# Substitutions in a minibinder against an extradiol dioxygenase

The target, an extradiol dioxygenase from the Terrabacteria group: MLRHIGVNVRDLVRAKSYYDEFMPFLGYELHISAADQFAYRPISDEHGSSFFFYPSLEEATYSRHQPGLQHLAFMVDSRYEVHKIHAKAEALGSEIIHPPRLFPEYRPYYYATFWLDPEGFMLEVLCLREETNG

The starting binder, 89 residues long: MTIEELKKKIPPEKLKKAEKEIDREAEEIRKGYRETYALAKALKKAGKLEEFNKRLAKMSDEEIEEYYNKKAEEGEEEFKRQMYAAALQ

This is the structural model for those sequences.
């Protein structure tokens, strides 16, 4: 089971200001807030993964097209929540890669949206809720 | 294909069940855009909107509301189209 993810950012204050606005809607709470890091943890699932953010030690621009972390994905329980997160990401000025839609090439009822954070890290939120049978 | 064209291709009994569920979810999606409008207004009141979204920061409160109302309508329509297409499968 994945326990933690550490993410480097160029501007810790800006990154916290961005992530604070939507992480609670993914079921996370701010756990650590310090001069040299911040972190979120799952509100009610101590088996869930925590996310840590640190200042980059080198002057470099992240690219999702190079070797490394390509994207992070969060699962939510409903298509309503997928749309809600998408709309919040848009209000924060994020570049939207895919507005909410089905991705049947992945599997039936895979409903997701993809966007970029301020560093250009791709984020995804998805729902696997099946449609009621007809 | 339009929503109406998709509905015509779905067997009537399946359509009736799917339509009820799709309409319920669509209403929840529309309601969610009100919450996002509130976020944009809160960021504007806090002086943070220009940092995040310069386009919205230039709009009046009424223009932001219209922007999100249009987004809600477009999002709801696309959601319905996707769900009716899935019901046809």
């Amino acid at each position: 089971m994945l326990r933690h993810i550490g993410v480097n950012v160029r501007d810790l204050v800006r990154a916290k200001s961005y992530y604070d606005e939507f992480m609670p809607f993914l079921g996370y709470e701010l756990h650590i807030s310090a001069a040299d890091q911040f972190a979120y943890r799952p509100i009610s699932d101590e088996h869930g993964s925590s996310f840590f953010f640190y200042p980059s030690l080198e002057e470099a621009t992240y690219s999702r097209h190079q070797p490394g972390l390509q994207h992070l994905a969060f699962m939510v329980d409903s298509r309503y929540e997928v749309h809600k997160i998408h709309a919040k990401a848009e209000a924060l000025g994020s570049e939207i890669i895919h507005p909410p839609r089905l991705f049947p090439e992945y599997r039936p009822y895979y409903y997701a949206t993809f966007w970029l954070d301020p560093e250009g890290f791709m984020l995804e939120v998805l729902c696997l809720r099946e449609e009621t049978n007809g | 294909m339009t929503i109406e064209e998709l509905k015509k291709k779905i067997p009537p009994e399946k359509l009736k069940k799917a339509e009820k569920e799709i309409d319920r979810e669509a209403e929840e999606i529309r309601k969610g855009y009100r919450e996002t409008y509130a976020l944009a207004k809160a960021l504007k009141k806090a002086g943070k909107l220009e940092e995040f979204n310069k386009r919205l920061a230039k709009m009046s409160d009424e223009e932001i509301e219209e922007y999100y109302n249009k987004k809600a309508e477009e999002g709801e329509e696309e959601f319905k189209r996707q769900m009716y297409a899935a019901a046809l499968q």

The site centred on a target helix bearing R79, Y80, H83, K84, A87, K88, E90 and A91. Binder helix 2 lay along it, helix 3 reached target S17 and Y18, and helix 5 ran from target E90 to R101, L102 and Y111. All structures and outcomes here reflect a computed view of the interface, and none was measured in a laboratory.

Each mutant was made from the parent, meaning the best design so far, and only substitutions that improved on it were carried forward.

## Binder helix 2 and the target's L102 loop

I29L replaced a binder isoleucine that rested on target H83. As a result, much of the predicted affinity was lost. The mutant could not be placed reliably on the target. Since leucine is the same size and similarly hydrophobic, the branching of the side chain probably mattered.

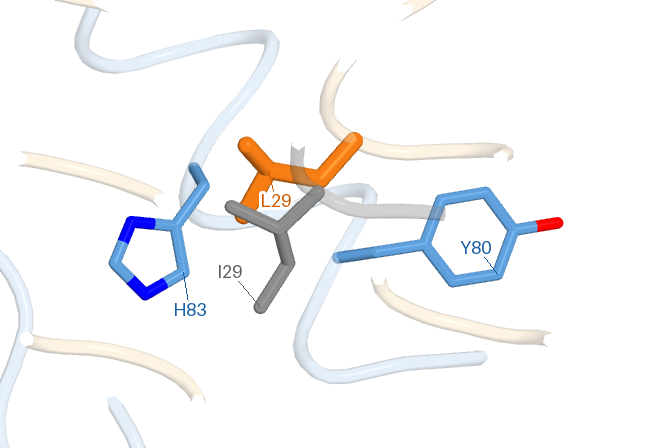
Binder substitution I29L, with the old side chain in gray, the new one in orange, and target Y80 and H83 in blue. Throughout, dashed lines are the polar contacts of just the one model drawn; the text goes by what most predictions agree on, which may be fewer bonds.

Q82S shortened a glutamine on binder helix 5 that lay against target R101 and L102 and hydrogen-bonded to the L102 backbone. In the modelled complex, this was a strongly affinity-reducing change. No dependable binding arrangement emerged. Serine may have been too small to cover this loop.

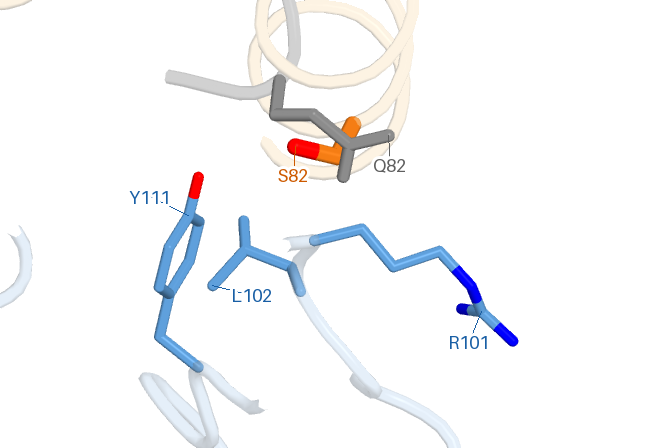
Binder Q82S beside target R101, L102 and Y111.

G32A added a methyl group to binder helix 2, where glycine had only grazed target Y80. The mutant showed greatly improved predicted binding. The alanine nestled among target Y80, H83 and K84, although binder K71 lost its salt bridge to target E90. The methyl probably filled a small hollow, and alanine also favors a helix more than glycine does. This mutant became the parent.

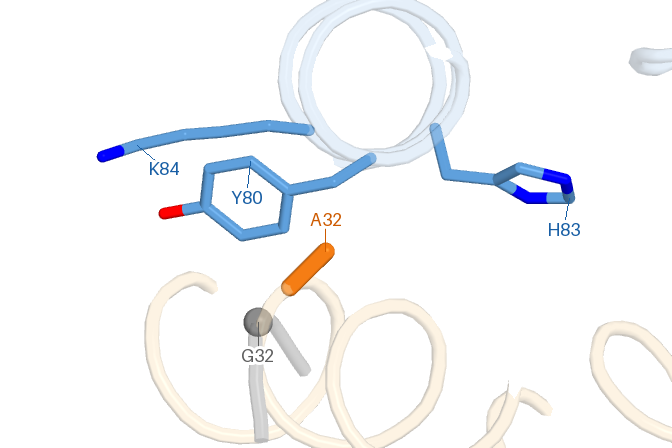
Binder G32A with target Y80, H83 and K84.

## The target's charged side chains

L39Y put an aromatic ring further along binder helix 2, where leucine had leaned on target K88. Grafting it onto the parent improved the predicted grip. The tyrosine kept that contact, reached target A91 and hydrogen-bonded to target E21, which also gained a salt bridge from binder K48 and packing from binder F52. A long side chain with a polar tip seemed suited to spanning the two target helices. The parent now carried G32A+L39Y.

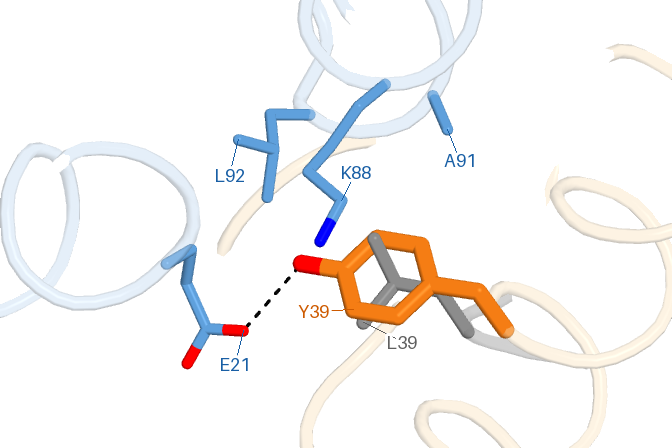
Binder L39Y with target E21, K88, A91 and L92.

The binder was next altered by E35F, at a glutamate that packed against and hydrogen-bonded to target Y80 and formed a salt bridge with target K84. Its modelled grip was thereby loosened sharply. The phenylalanine lay against target K84 and K88, while binder Y33 lost its contacts with target H83 and H86. Neither the new packing nor a salt bridge gained between binder E21 and target R79 seemed to make up for the missing polar bonds.

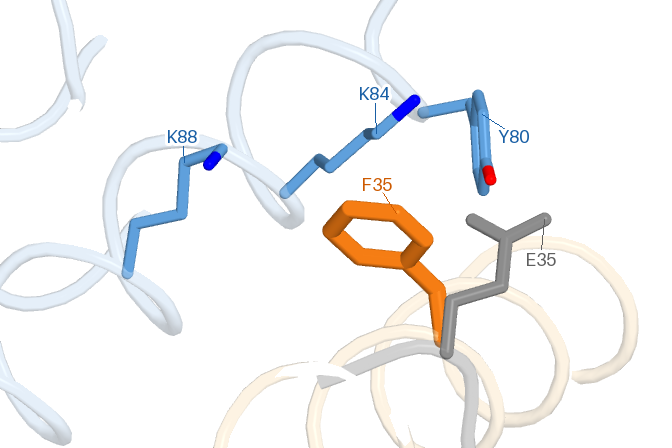
Binder E35F near target Y80, K84 and K88.

K48R exchanged the lysine on binder helix 3 that paired with target E21. Predicted affinity was neither appreciably gained nor lost. Arginine made the same salt bridge, so its larger charged group apparently added nothing.

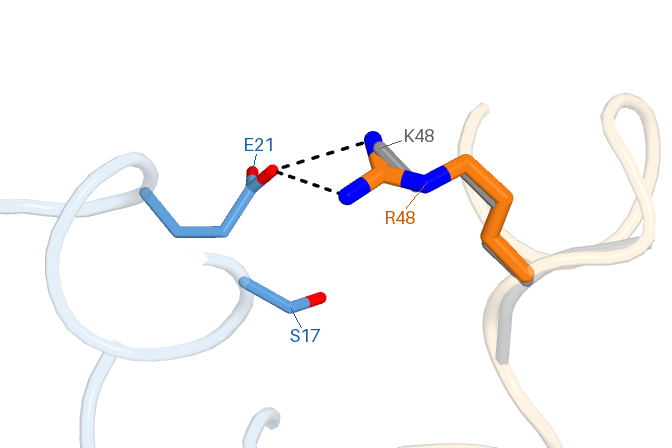
Binder K48R with target S17 and E21.

K71L removed a charge from binder helix 5, where the parent's lysine only brushed target E90. This was computed to be a roughly affinity-neutral change. Leucine packed against that glutamate, and binder Y33 and Y68 gained hydrogen bonds to the target while binder N53 and Q82 lost some. The gains and losses may have cancelled.

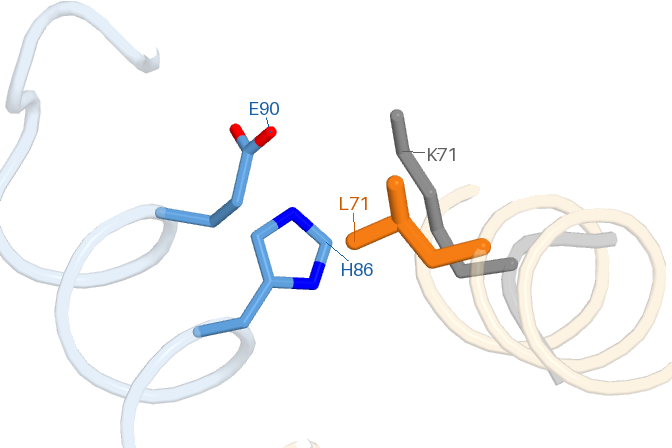
Binder K71L beside target H86 and E90.

## Binder helices 2 and 3

I29G stripped away the binder side chain that, in this parent, lay across target R79 and H83. The mutant showed greatly reduced predicted binding. Glycine scarcely reached target H83, binder Y33 also let go of that histidine, and binder A32 parted from target K84. Together with the leucine result, this suggested that isoleucine's particular shape helped seat the helix.

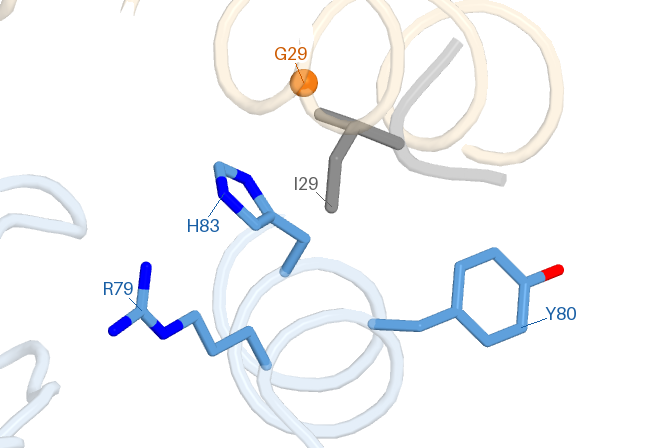
Binder I29G with target R79, Y80 and H83.

K48E reversed the binder's charge in the salt bridge to target E21. Introducing it left the predicted grip about unchanged. The new glutamate made no lasting target contact, and binder F52 no longer touched target E21. The bridge therefore appeared dispensable, as solvent-exposed ion pairs often are.

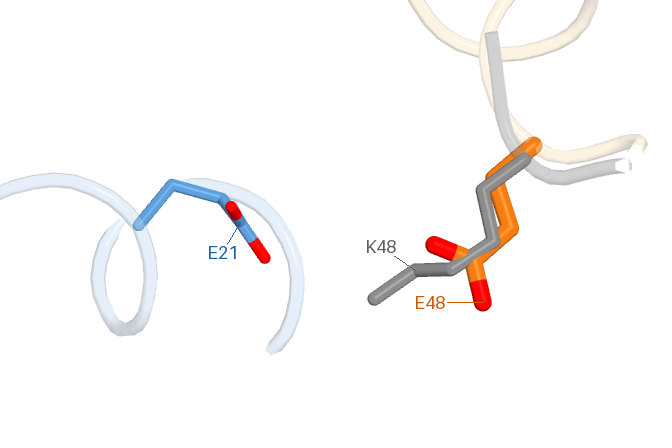
Binder K48E and target E21.

A32E put a longer, charged side chain where the binder's alanine sat among target Y80, H83 and K84. The computed grip was loosened severely. No trustworthy complex was predicted. A hollow that suited a methyl group probably could not accommodate a carboxylate, which is also costly to remove from water.

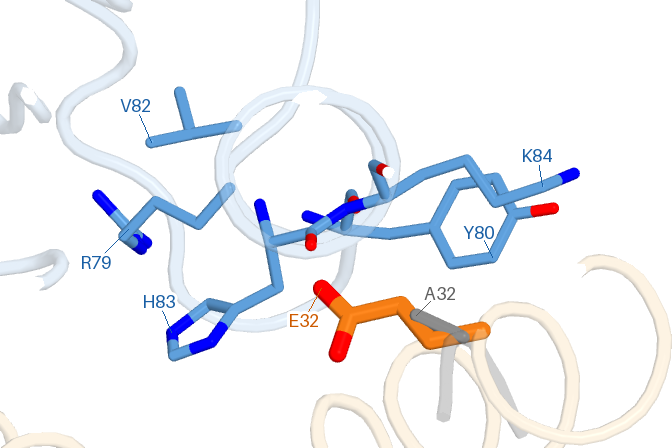
The binder mutant A32E laid onto the parent's pose, with target R79, Y80, V82, H83 and K84.

## The two ends of the interface

F79D replaced the ring on binder helix 5 that rested against target R79 and Y111. The result was a large loss of predicted affinity. Aspartate found no stable partner, binder M83 came away from the same target residues, and binder Y33 lost its hydrogen bond to target H83. Despite the arginine, this patch seemed to prefer a broad nonpolar surface to a short acid.

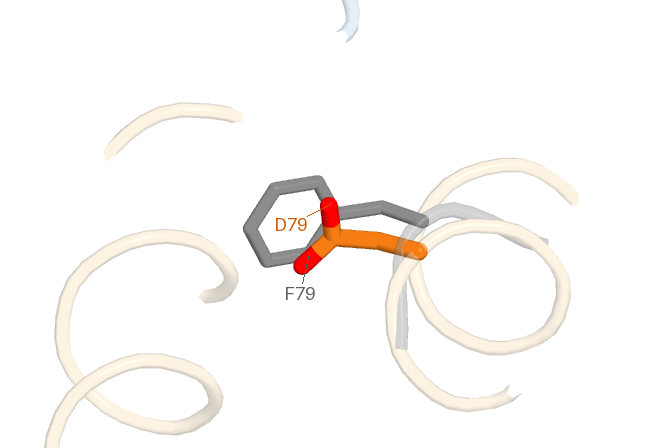
Binder F79D, with the parent laid onto the mutant's pose and no target residue close enough to draw.

A18V enlarged a residue early in binder helix 2 that had no persistent contact with the target. It was predicted to be an affinity-reducing change. Valine made no such contact either, though binder M83 lost its packing against target L102 and Y111. The local contacts did not explain the result, but valine's lower helix propensity may have acted indirectly.

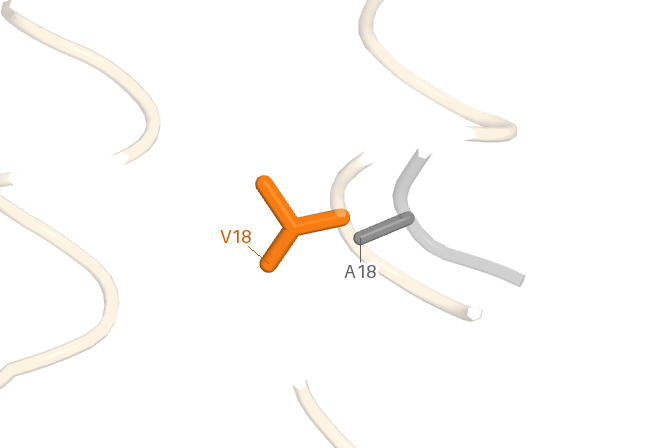
Binder A18V, with no target residue near enough to be shown.

Q82I replaced the binder glutamine that, in this parent, touched target L102 and hydrogen-bonded to its backbone. The mutant showed essentially unchanged predicted binding. Isoleucine gave up the hydrogen bond but lay against both target R101 and L102. Set beside the serine result, this suggested that bulk against the loop mattered more than the bond.

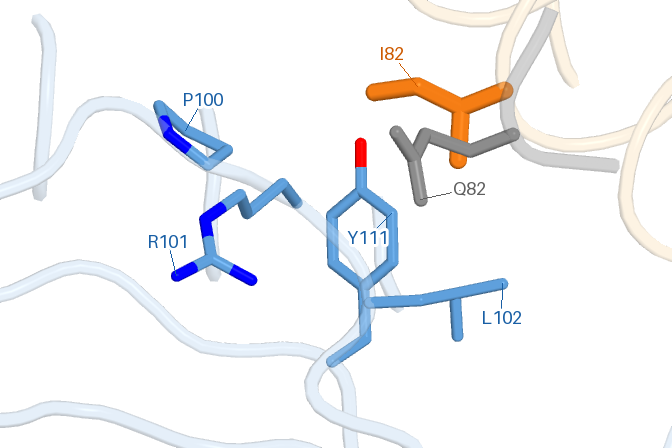
Binder Q82I with target P100, R101, L102 and Y111.

L56M changed the leucine on binder helix 4 that sat against target A91. Placing it in the parent greatly loosened the modelled grip. Methionine still touched that alanine, and the few shifts elsewhere did not explain so large an effect. Possibly the branched leucine held this part of the binder in shape better.

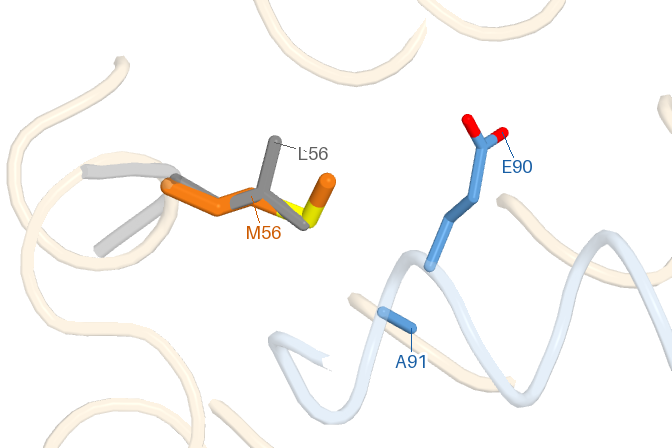
Binder L56M beside target E90 and A91.

## Along the target's central helix

T36G removed the side chain with which binder helix 2 pressed on target A87. The predicted grip was thereby tightened. Glycine itself hardly met that alanine, but binder Y68 gained a hydrogen bond to its backbone, binder Y33 gained one to target H86, and binder K31 settled against target Y80. Binder N53 lost its bond to target A91, and binder M83 its contact with target Y111. Removing the threonine may have let neighboring side chains fit more closely. The parent became G32A+T36G+L39Y.

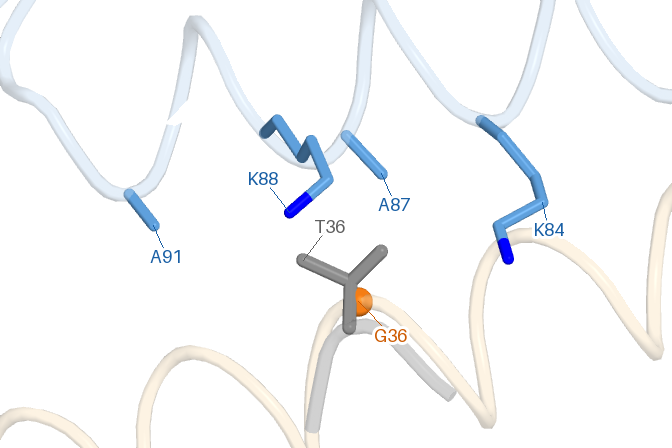
Binder T36G with target K84, A87, K88 and A91.

K31V shortened the binder lysine that now lay against target Y80. Little or no predicted affinity was gained or lost. Valine only skimmed the ring, which suggested that the lysine's contact contributed little.

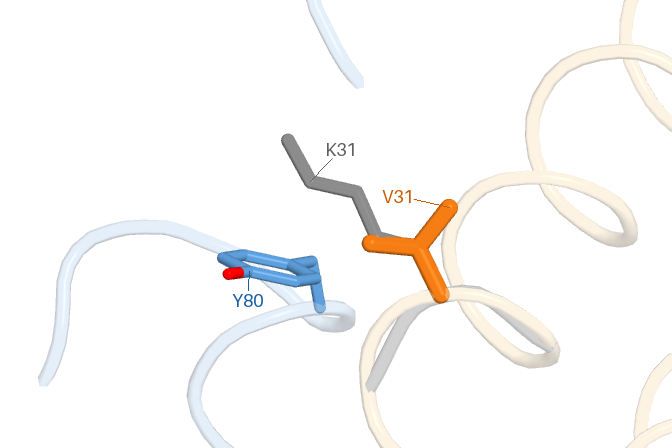
Binder K31V and target Y80.

G75Y added a large ring to binder helix 5, where glycine had made only glancing contact with target H83. In the computed complex, the change reduced affinity. Tyrosine reached target H86 and P99, and binder E21 paired with target R79. However, binder E35 lost its salt bridge to target K84, and binder Y67 its packing against target E90. The added bulk may have nudged the binder off more useful contacts.

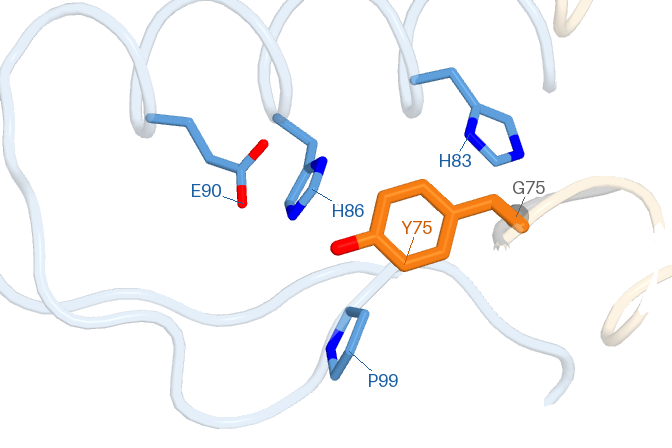
Binder G75Y with target H83, H86, E90 and P99.

E35K reversed the charge of the binder glutamate that hydrogen-bonded to target Y80 and paired with target K84. The mutant showed far weaker predicted binding. It had no convincing placement on the target. Repulsion from target K84 was plausible, but since phenylalanine also fared badly, the likely common cause was loss of the carboxylate.

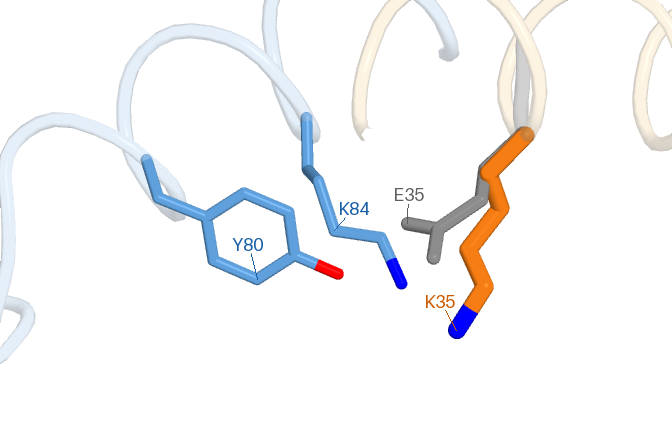
The binder mutant E35K laid onto the parent's pose, with target Y80 and K84.

## The whole interface

The best design was G32A+T36G+L39Y, which had a confidently modelled interface and was predicted to bind far better than the start.

Its sequence: MTIEELKKKIPPEKLKKAEKEIDREAEEIRKAYREGYAYAKALKKAGKLEEFNKRLAKMSDEEIEEYYNKKAEEGEEEFKRQMYAAALQ

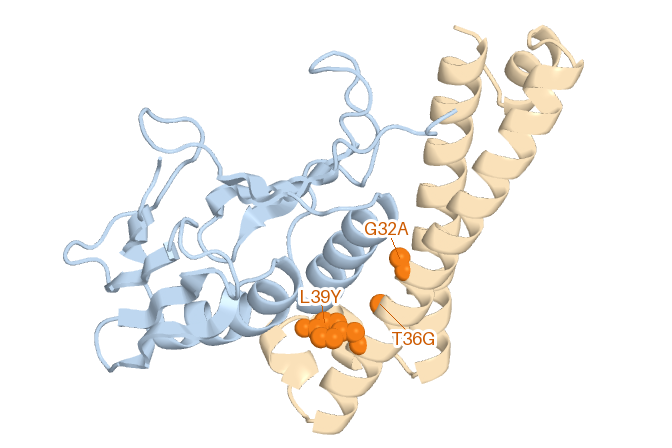
The final complex, with the target in pale blue, the binder in pale orange, and the side chains that differ from the start (G32A+T36G+L39Y) as orange spheres.

The predictions favored a close fit of binder helix 2 against the target helix from R79 to A91. On the binder, that meant isoleucine at 29, alanine at 32, glycine at 36, a glutamate at 35 for target Y80 and K84, and a tyrosine at 39 reaching target E21. Binder Y33 was never varied, but its hydrogen bond to target H83 disappeared in several of the poorest mutants.

Toward the ends of the interface, the predictions favored leucine at binder position 56, phenylalanine at 79, and a side chain at 82 large enough to cover target L102, either glutamine or isoleucine. Binder positions 31, 48 and 71 tolerated the substitutions tried. The changes to avoid in the binder, on the same predictions, were reshaping 29 or 56, placing an acid at 32 or 79, removing the acid at 35, shrinking 82, and adding bulk at 18 or 75.